# Fitting a nanobody to an archaeal DUF4258 protein

A surface that mixes hydrophobic and charged side chains poses a double problem: a binder must cover the greasy parts without stripping water from charges that it cannot pair. The site on the DUF4258 domain-containing protein from a Methanophagales archaeon was such a surface, built from strands and loops.

Target sequence: MLTETIVDRFNREIRFTRERWDYIVSKRPIMSEYKNQFIDTIKEPELIKTSVYDPEVVLYYKHFKNILGGKYMVTVIKMNTDRFVLTGYISDRIKEGDVIWRKD

The binder was a 117-residue nanobody, varied in its three binding loops, CDR1, CDR2 and CDR3.

Starting sequence: QVQLVESGGGLVQAGDSLRLSCAASGRTNSTYLMGWFRQAPGKERERVASINLYADSTDYADSVKGRFTISRDNAKRTLYLQMNTLKPEDTAVYYCAARGLSGRWYWGQGTQVTVSS

The two are predicted to dock like this:
């Protein structure tokens, strides 16, 4: 089975498997059209925030004009003893949470 | 649950250098910021230097820029503060601190730095 590890801009390896992508698409079929933007958001995020719901989760955000007229791609990553993609979605909005990092 | 233990404080003369160390243990993967704070007698605790663990970017208080350098050794889980050209105004208890993804701060017990004229 193919296993994918994505290295983010901070040189951290984030586990992202085909099984996980298939799960994300099964829950949100529109995501199947934007896998490149999903991966790009991990590699080159514009904003990283904490989750108000899970103290081991961070959200990577990047805006794309070519997603439904301009939406954020949101990649949700678990940061415990390992680092792995938990889920992802497209959103109009940036959720509450503390800013961990912002480009510029 | 992050535990922080500082070391390296002491009594030095103005102009001297000193290097502080902070050994981190526990759930350190859940932290995104580490730093050094200091508190002189009768003063409020102030940030001296910090490092963002995601970006490896550093930030310094104006009063220490050019003289102090924060760094870390991830393999040893240790944070350092190199303090050059020390002044009597740098006299304080220095604290290692870490901020978790929950927004919680973890503090060490502190180490005394005394700079005599």
């Amino acid at each position: 089975m193919l296993t994918e590890t994505i290295v983010d801009r901070f040189n951290r390896e984030i586990r992202f498997t085909r099984e996980r992508w298939d799960y994300i698409v099964s829950k949100r079929p529109i995501m199947s059209e934007y896998k490149n933007q999903f991966i790009d958001t991990i590699k080159e995020p514009e904003l990283i925030k904490t989750s108000v719901y899970d103290p081991e989760v961070v959200l990577y955000y990047k805006h794309f004009k070519n997603i439904l007229g301009g939406k954020y791609m949101v990649t949700v990553i678990k940061m415990n003893t390992d680092r792995f993609v938990l889920t992802g979605y497209i959103s109009d909005r940036i959720k509450e949470g503390d800013v961990i990092w912002r480009k510029d | 649950q992050v535990q922080l233990v500082e070391s390296g404080g002491g009594l030095v003369q103005a102009g001297d250098s000193l290097r502080l160390s902070c050994a981190a243990s526990g759930r350190t993967n859940s932290t995104y910021l580490m730093g050094w704070f200091r508190q002189a007698p009768g003063k409020e605790r102030e940030r001296v230097a910090s490092i963002n663990l995601y970006a490896d970017s550093t930030d310094y208080a104006d009063s220490v820029k050019g003289r102090f350098t924060i760094s870390r050794d991830n393999a040893k889980r240790t944070l350092y503060l190199q303090m050059n050209t020390l002044k009597p105004e740098d006299t304080a208890v220095y604290y290692c601190a870490a901020r978790g993804l929950s927004g919680r701060w973890y503090w060490g017990q502190g180490t005394q730095v005394t700079v005599s004229s």

All structures and effects on binding were computed, and none was tested by experiment. Residues are numbered sequentially along each chain, without an antibody numbering scheme. Each step was built on the incumbent, the best design up to that point, and compared with it.

## Step 1: A55N/R99Q/S102I

For the A55N/R99Q/S102I variant, binding was predicted to deteriorate. An amide was added in CDR2, while CDR3 lost a positive charge and traded a hydroxyl for a branched hydrocarbon. Neither the starting design nor the variant could be placed reliably on the target, so no contacts explained the difference. The starting design remained the incumbent.

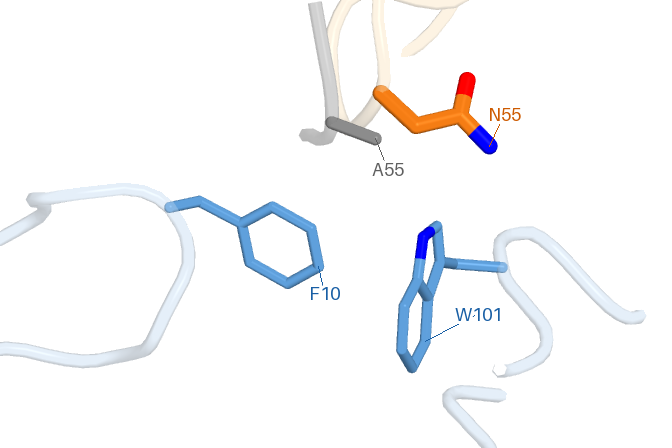
A55N is shown near target Phe10 and Trp101, with the old side chain gray, the new one orange and target residues blue. Each close-up shows one of several predicted models, with close polar atoms joined by dashes; the text goes by what most predictions agree on, which may be fewer bonds.

## Step 2: N29S/L101F/S102H

The N29S/L101F/S102H mutant looked like a step backward in the models and was dropped. It shortened a polar side chain in CDR1 and put neighboring aromatic rings into CDR3. Its position on the target was again uncertain, which left the cause unknown.

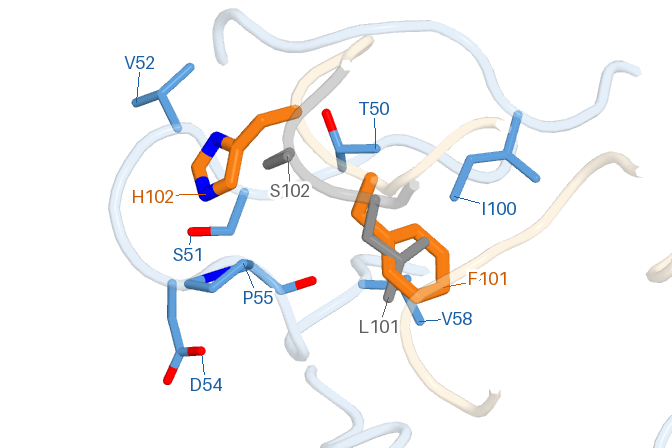
L101F/S102H is shown with target residues including Thr50, Val52, Pro55 and Val58.

## Step 3: S30E/L53D

The thing to know about S30E/L53D is that it weakened the predicted interaction. Carboxylates replaced a CDR1 hydroxyl and a hydrophobic CDR2 side chain, but there was no dependable complex in which to interpret them. The starting design stayed.

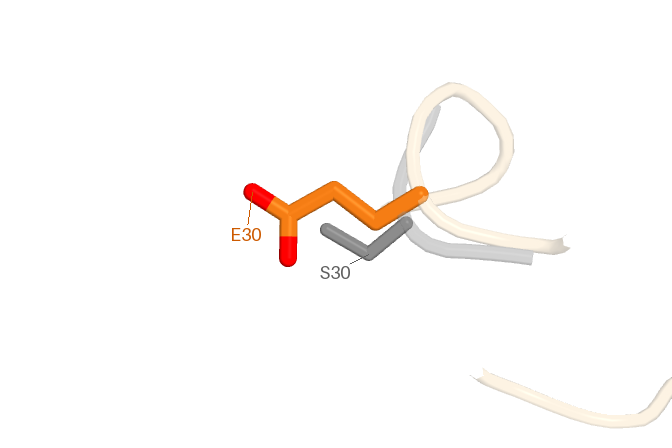
S30E is shown with the old binder laid onto the new pose and no target residue close enough to draw.

## Step 4: N29D/Y54F/R99K

Introduced into this binder, N29D/Y54F/R99K was an improvement for predicted binding, and the variant became the incumbent. A well-defined complex appeared for the first time.

In CDR2, Phe54 nestled against target Phe10, Arg12, Ile48, Tyr60, Met79 and Ile100, and its backbone hydrogen-bonded to that arginine. In CDR3, Lys99 formed a salt bridge with target Asp98, while Asp29 in CDR1 only grazed target Thr81. Phenylalanine plausibly suited the largely hydrophobic patch because it lacks the tyrosine hydroxyl, which is costly to bury without a partner. The substitutions arrived together, however, so none could claim the credit alone.

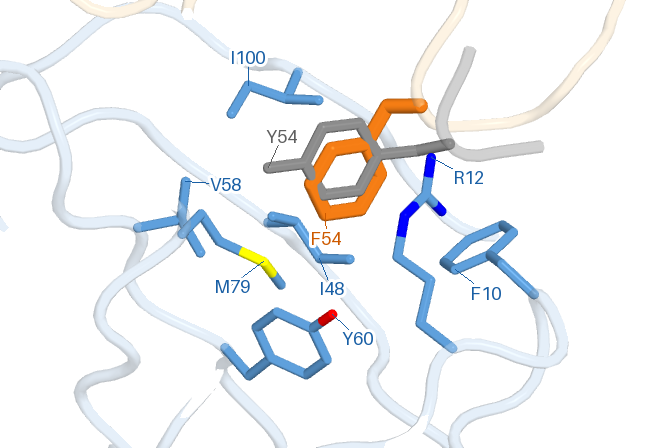
Y54F is shown among target Phe10, Arg12, Ile48, Val58, Tyr60, Met79 and Ile100.

## Step 5: F54D/A55F

The computed outcome for F54D/A55F, relative to the incumbent, was a large loss. Binder Phe54 had covered the hydrophobic patch and Ala55 had rested on target Phe10, whereas the variant had no reliable placement and was discarded. A carboxylate was probably a poor substitute among nonpolar groups, and a ring one position along CDR2 did not rescue it.

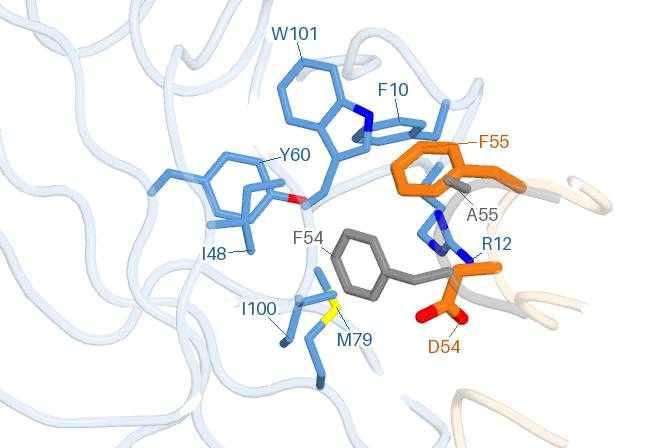
F54D/A55F is laid onto the earlier design's pose, near target residues including Phe10, Ile48, Tyr60 and Trp101.

## Step 6: F54Y/G103K

For the F54Y/G103K variant, modeled binding deteriorated sharply, and the incumbent stood. The hydroxyl returned to the binder's ring at 54, and lysine replaced CDR3 Gly103, which had brushed target Asp98. The defined complex was lost. That fitted a penalty for burying the hydroxyl, although the lysine may have contributed.

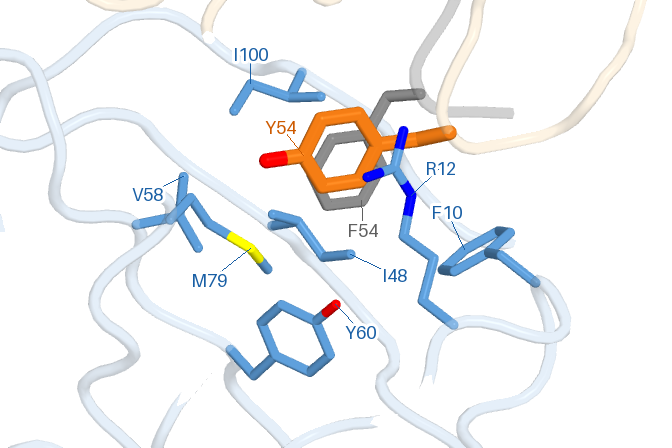
F54Y is shown with target residues including Phe10, Ile48, Tyr60 and Met79.

## Step 7: L101T

The L101T mutant looked like a long step backward for predicted binding and was rejected. Leu101 in CDR3 had lain against target Pro55, Glu56 and Val58, and with threonine the nanobody no longer docked convincingly. Because this substitution came alone, the loss belonged to position 101. Threonine is shorter, more polar and branched nearer the backbone, so it probably could not reproduce leucine's nonpolar contact.

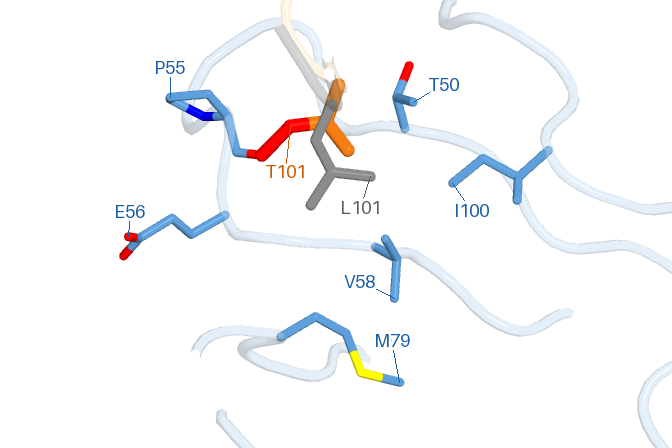
L101T is shown with target residues including Pro55, Glu56 and Val58.

## Step 8: F54Y/A55T

The main point about F54Y/A55T is that it greatly weakened the computed interaction. Hydroxyls were added where binder Phe54 had met the hydrophobic patch and Ala55 had touched target Phe10, and no trustworthy arrangement remained. Both returns to tyrosine had now fared badly, which strengthened the case against it, though each had a companion substitution. The incumbent was retained.

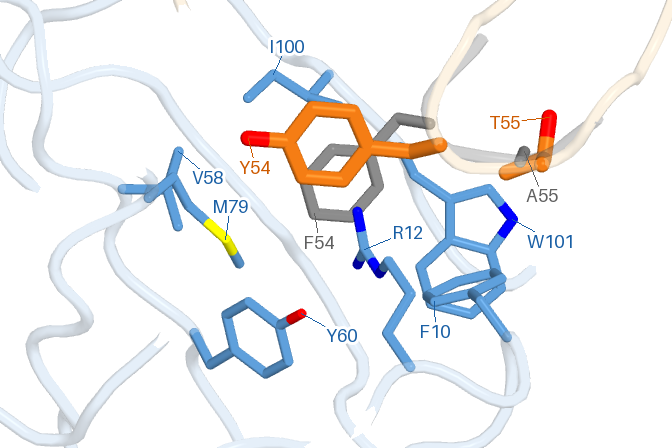
F54Y/A55T is shown with target residues including Phe10, Tyr60, Ile100 and Trp101.

## Step 9: K99H/L101Y

Introduced into CDR3, K99H/L101Y was a major setback for predicted binding and was not kept. Binder Lys99 had paired with target Asp98, and binder Leu101 had leaned on target Pro55, Glu56 and Val58; the variant could not be positioned with confidence. Histidine, shorter and mostly neutral, would replace the lysine charge poorly, and tyrosine may have been too bulky for leucine's place.

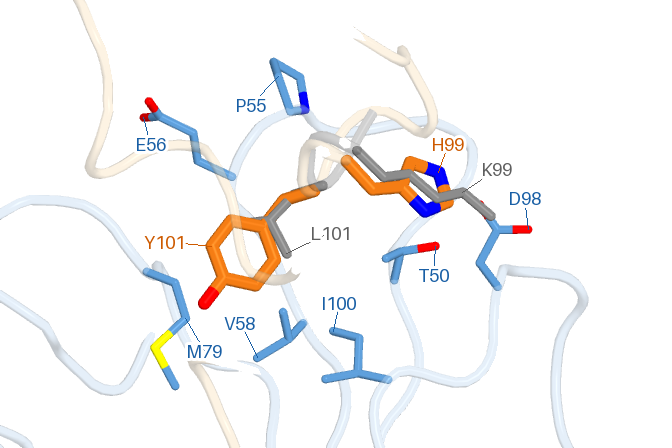
K99H/L101Y is shown with target residues including Pro55, Glu56, Val58 and Asp98.

## Step 10: G103R

Compared with the incumbent, the predicted outcome for G103R was a gain, and it was carried forward. Where glycine had scarcely reached target Asp98, the new CDR3 arginine packed against target Thr50 and Asp98 and formed a salt bridge with the latter. This lone substitution probably helped by supplying both a long chain to cover the surface and a positive tip to meet the acid.

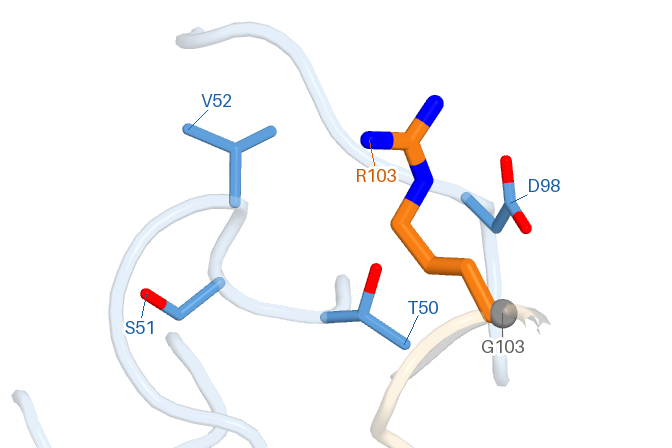
G103R is shown with target Thr50, Ser51, Val52 and Asp98.

## Step 11: A55D/G100A

For the A55D/G100A variant, binding was predicted to improve, and both substitutions joined the incumbent. Binder Ala55 had by now been touching target Phe10 and Trp101. Aspartate preserved that packing and added a hydrogen bond to the tryptophan, whose ring NH is a natural donor for a carboxylate.

Position 100 in CDR3 made no lasting target contact before or after, though alanine could have restricted the loop's shape. Elsewhere, binder Ser102 settled against target Pro55, and binder Phe54 lost its backbone hydrogen bond to target Arg12. The bond to tryptophan was thus an attractive but unproven explanation.

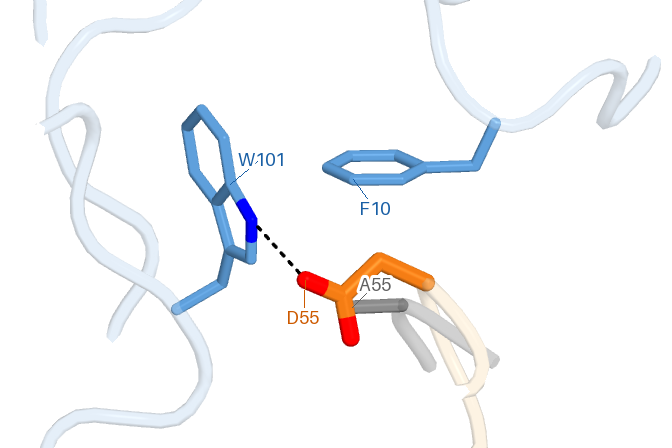
A55D is shown beside target Phe10 and Trp101.

## Step 12: D55W/R103H

The D55W/R103H mutant looked far worse in the models and was set aside. It removed the binder carboxylate that had bonded to target Trp101 and the arginine that had paired with target Asp98, leaving no clear binding mode. The new rings apparently could not stand in for those polar partners, though either change might have dominated.

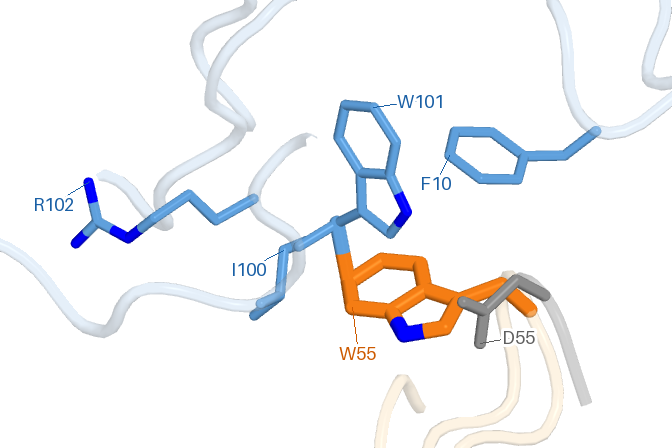
D55W is shown with target Phe10, Ile100, Trp101 and Arg102.

## Step 13: L101E/R103K

The thing to know about L101E/R103K is that it severely weakened the modeled interaction, so the incumbent held. Binder Leu101 had contacted target Glu56 and Val58, and binder Arg103 had engaged target Thr50 and Asp98. The variant's placement was uncertain, but glutamate would be expected to repel target Glu56. Lysine kept the charge at 103 without arginine's broad hydrogen-bonding head, and its share of the loss was unknown.

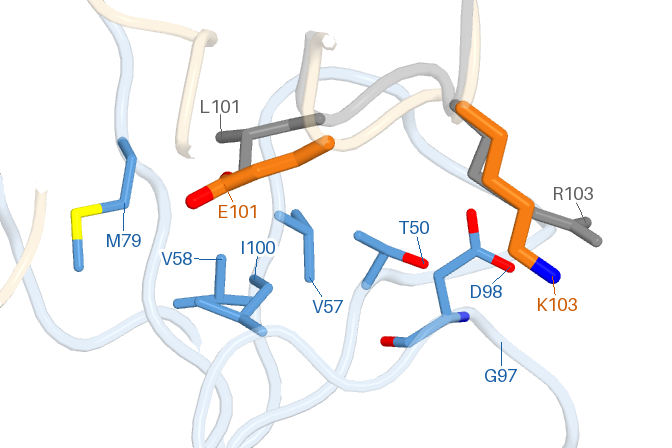
L101E/R103K is laid onto the earlier design's pose, near target residues including Thr50, Val58 and Asp98.

## Step 14: S30R/Y32L/D55M

Introduced together, S30R/Y32L/D55M was a heavy setback for computed binding and was rejected. In CDR1, Ser30 had skimmed target Met79 and Tyr32 had rested on target Thr50 and Ile100. In CDR2, methionine could hardly replace the hydrogen bond from Asp55 to target Trp101. Losing either the ring or that bond may have mattered, but no credible complex remained to settle the question.

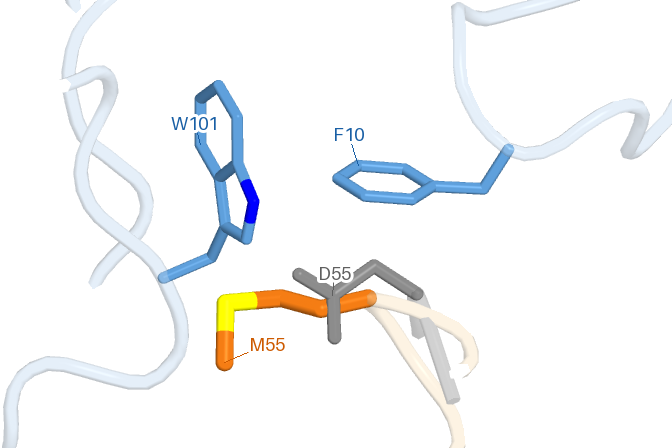
D55M is shown beside target Phe10 and Trp101.

## Step 15: D29F/Y32D

The predicted outcome for D29F/Y32D was a large loss against the incumbent, which stayed. Binder Asp29 had by then been hydrogen-bonding to the backbone of target Thr81, which a phenylalanine side chain cannot do. Aspartate at 32 put a charge where the binder's ring had covered target Thr50 and Ile100. The nanobody lost its defined position, plausibly through either mismatch in CDR1.

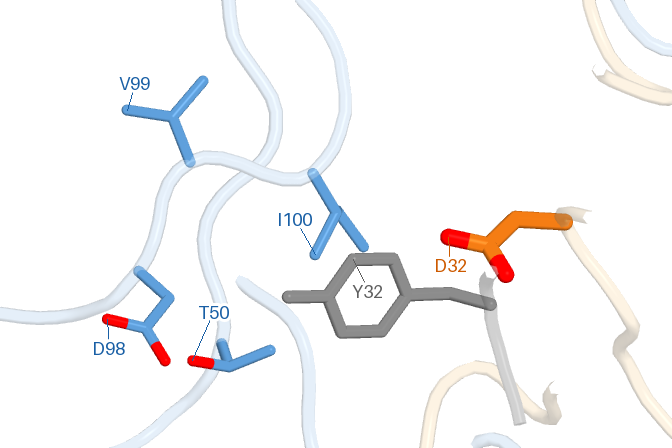
Y32D is shown with target Thr50, Asp98, Val99 and Ile100.

## Step 16: R27M/S102D

For the R27M/S102D variant, modeled binding improved, making it the incumbent. Arg27 in CDR1 had formed a salt bridge with target Glu56, whereas methionine made no persistent contact. In CDR3, Asp102 kept serine's packing on target Pro55 and added a hydrogen bond between their backbones.

Binder Thr28 also came to rest on target Asn80, while binder Asp29 gained packing on target Met79 and a backbone-to-backbone bond with target Asn80. A resettling of the loops may therefore have outweighed the lost salt bridge, though neither substitution was tested alone.

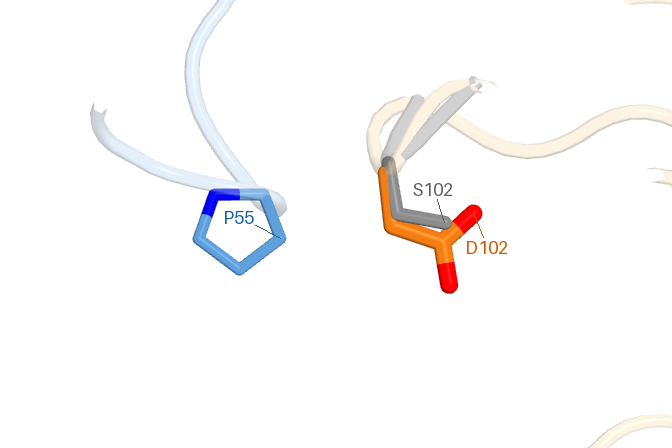
S102D is shown beside target Pro55.

## Step 17: L101R/R103T

The L101R/R103T mutant looked like a large step backward in the predictions and was not adopted. Binder Arg101 kept leucine's contacts with target Glu56 and Val58, reached target Thr50, Pro55 and Ile100, and hydrogen-bonded to the target backbone at Pro55 and Met79. However, binder Thr103 only brushed target Asp98, where arginine had covered target Thr50, Val52 and Asp98. The CDR1 contacts gained in step 16 also vanished. Richer contacts at one position apparently did not repay the losses elsewhere.

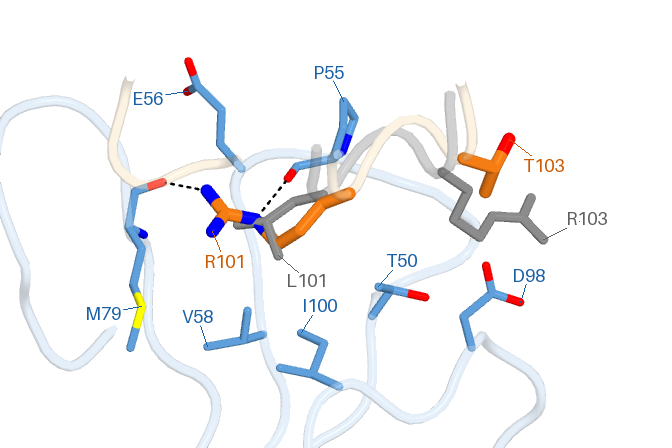
L101R/R103T is shown with target residues including Thr50, Pro55, Glu56, Met79 and Asp98.

## What this target wants from a binder

The best design came from step 16 and carried R27M/N29D/Y54F/A55D/R99K/G100A/S102D/G103R. It was predicted to bind far better than the starting design, through a confidently modeled interface.

Final sequence: QVQLVESGGGLVQAGDSLRLSCAASGMTDSTYLMGWFRQAPGKERERVASINLFDDSTDYADSVKGRFTISRDNAKRTLYLQMNTLKPEDTAVYYCAAKALDRRWYWGQGTQVTVSS

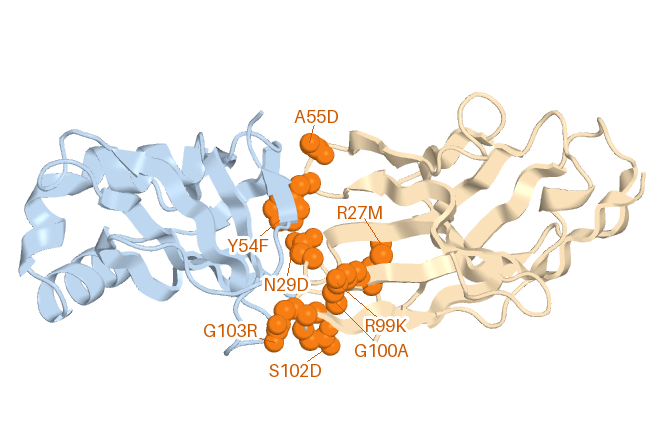
The final complex is shown with the target pale blue, the binder pale orange and side chains that differ from the start as orange spheres.

The predictions favored hydrophobic anchors in each binder loop: Phe54 on the patch around target Phe10, Ile48 and Tyr60, Leu101 against target Glu56 and Val58, and Tyr32 on target Thr50 and Ile100.

Around these they favored well-matched polar groups. Binder Lys99 paired with target Asp98, and the long Arg103 lay across target Thr50, Val52 and Asp98, although its earlier salt bridge was absent from the final model. Small acids suited binder positions 55, bonded to target Trp101, and 29, which ended in a salt bridge with target Arg83. Hydrogen bonds involving backbone joined binder Asp29, Asn52, Leu53 and Asp102 to target Asn80, Ile100, Arg12 and Pro55, respectively, so loop shape also seemed worth preserving.

The models disfavored variants with tyrosine or aspartate at binder position 54, bulky residues at 55, no ring at 32, polar, charged or aromatic replacements for Leu101, or substitutes for Arg103. Only L101T and G103R were tested alone, so the other preferences remain inferences from combined substitutions.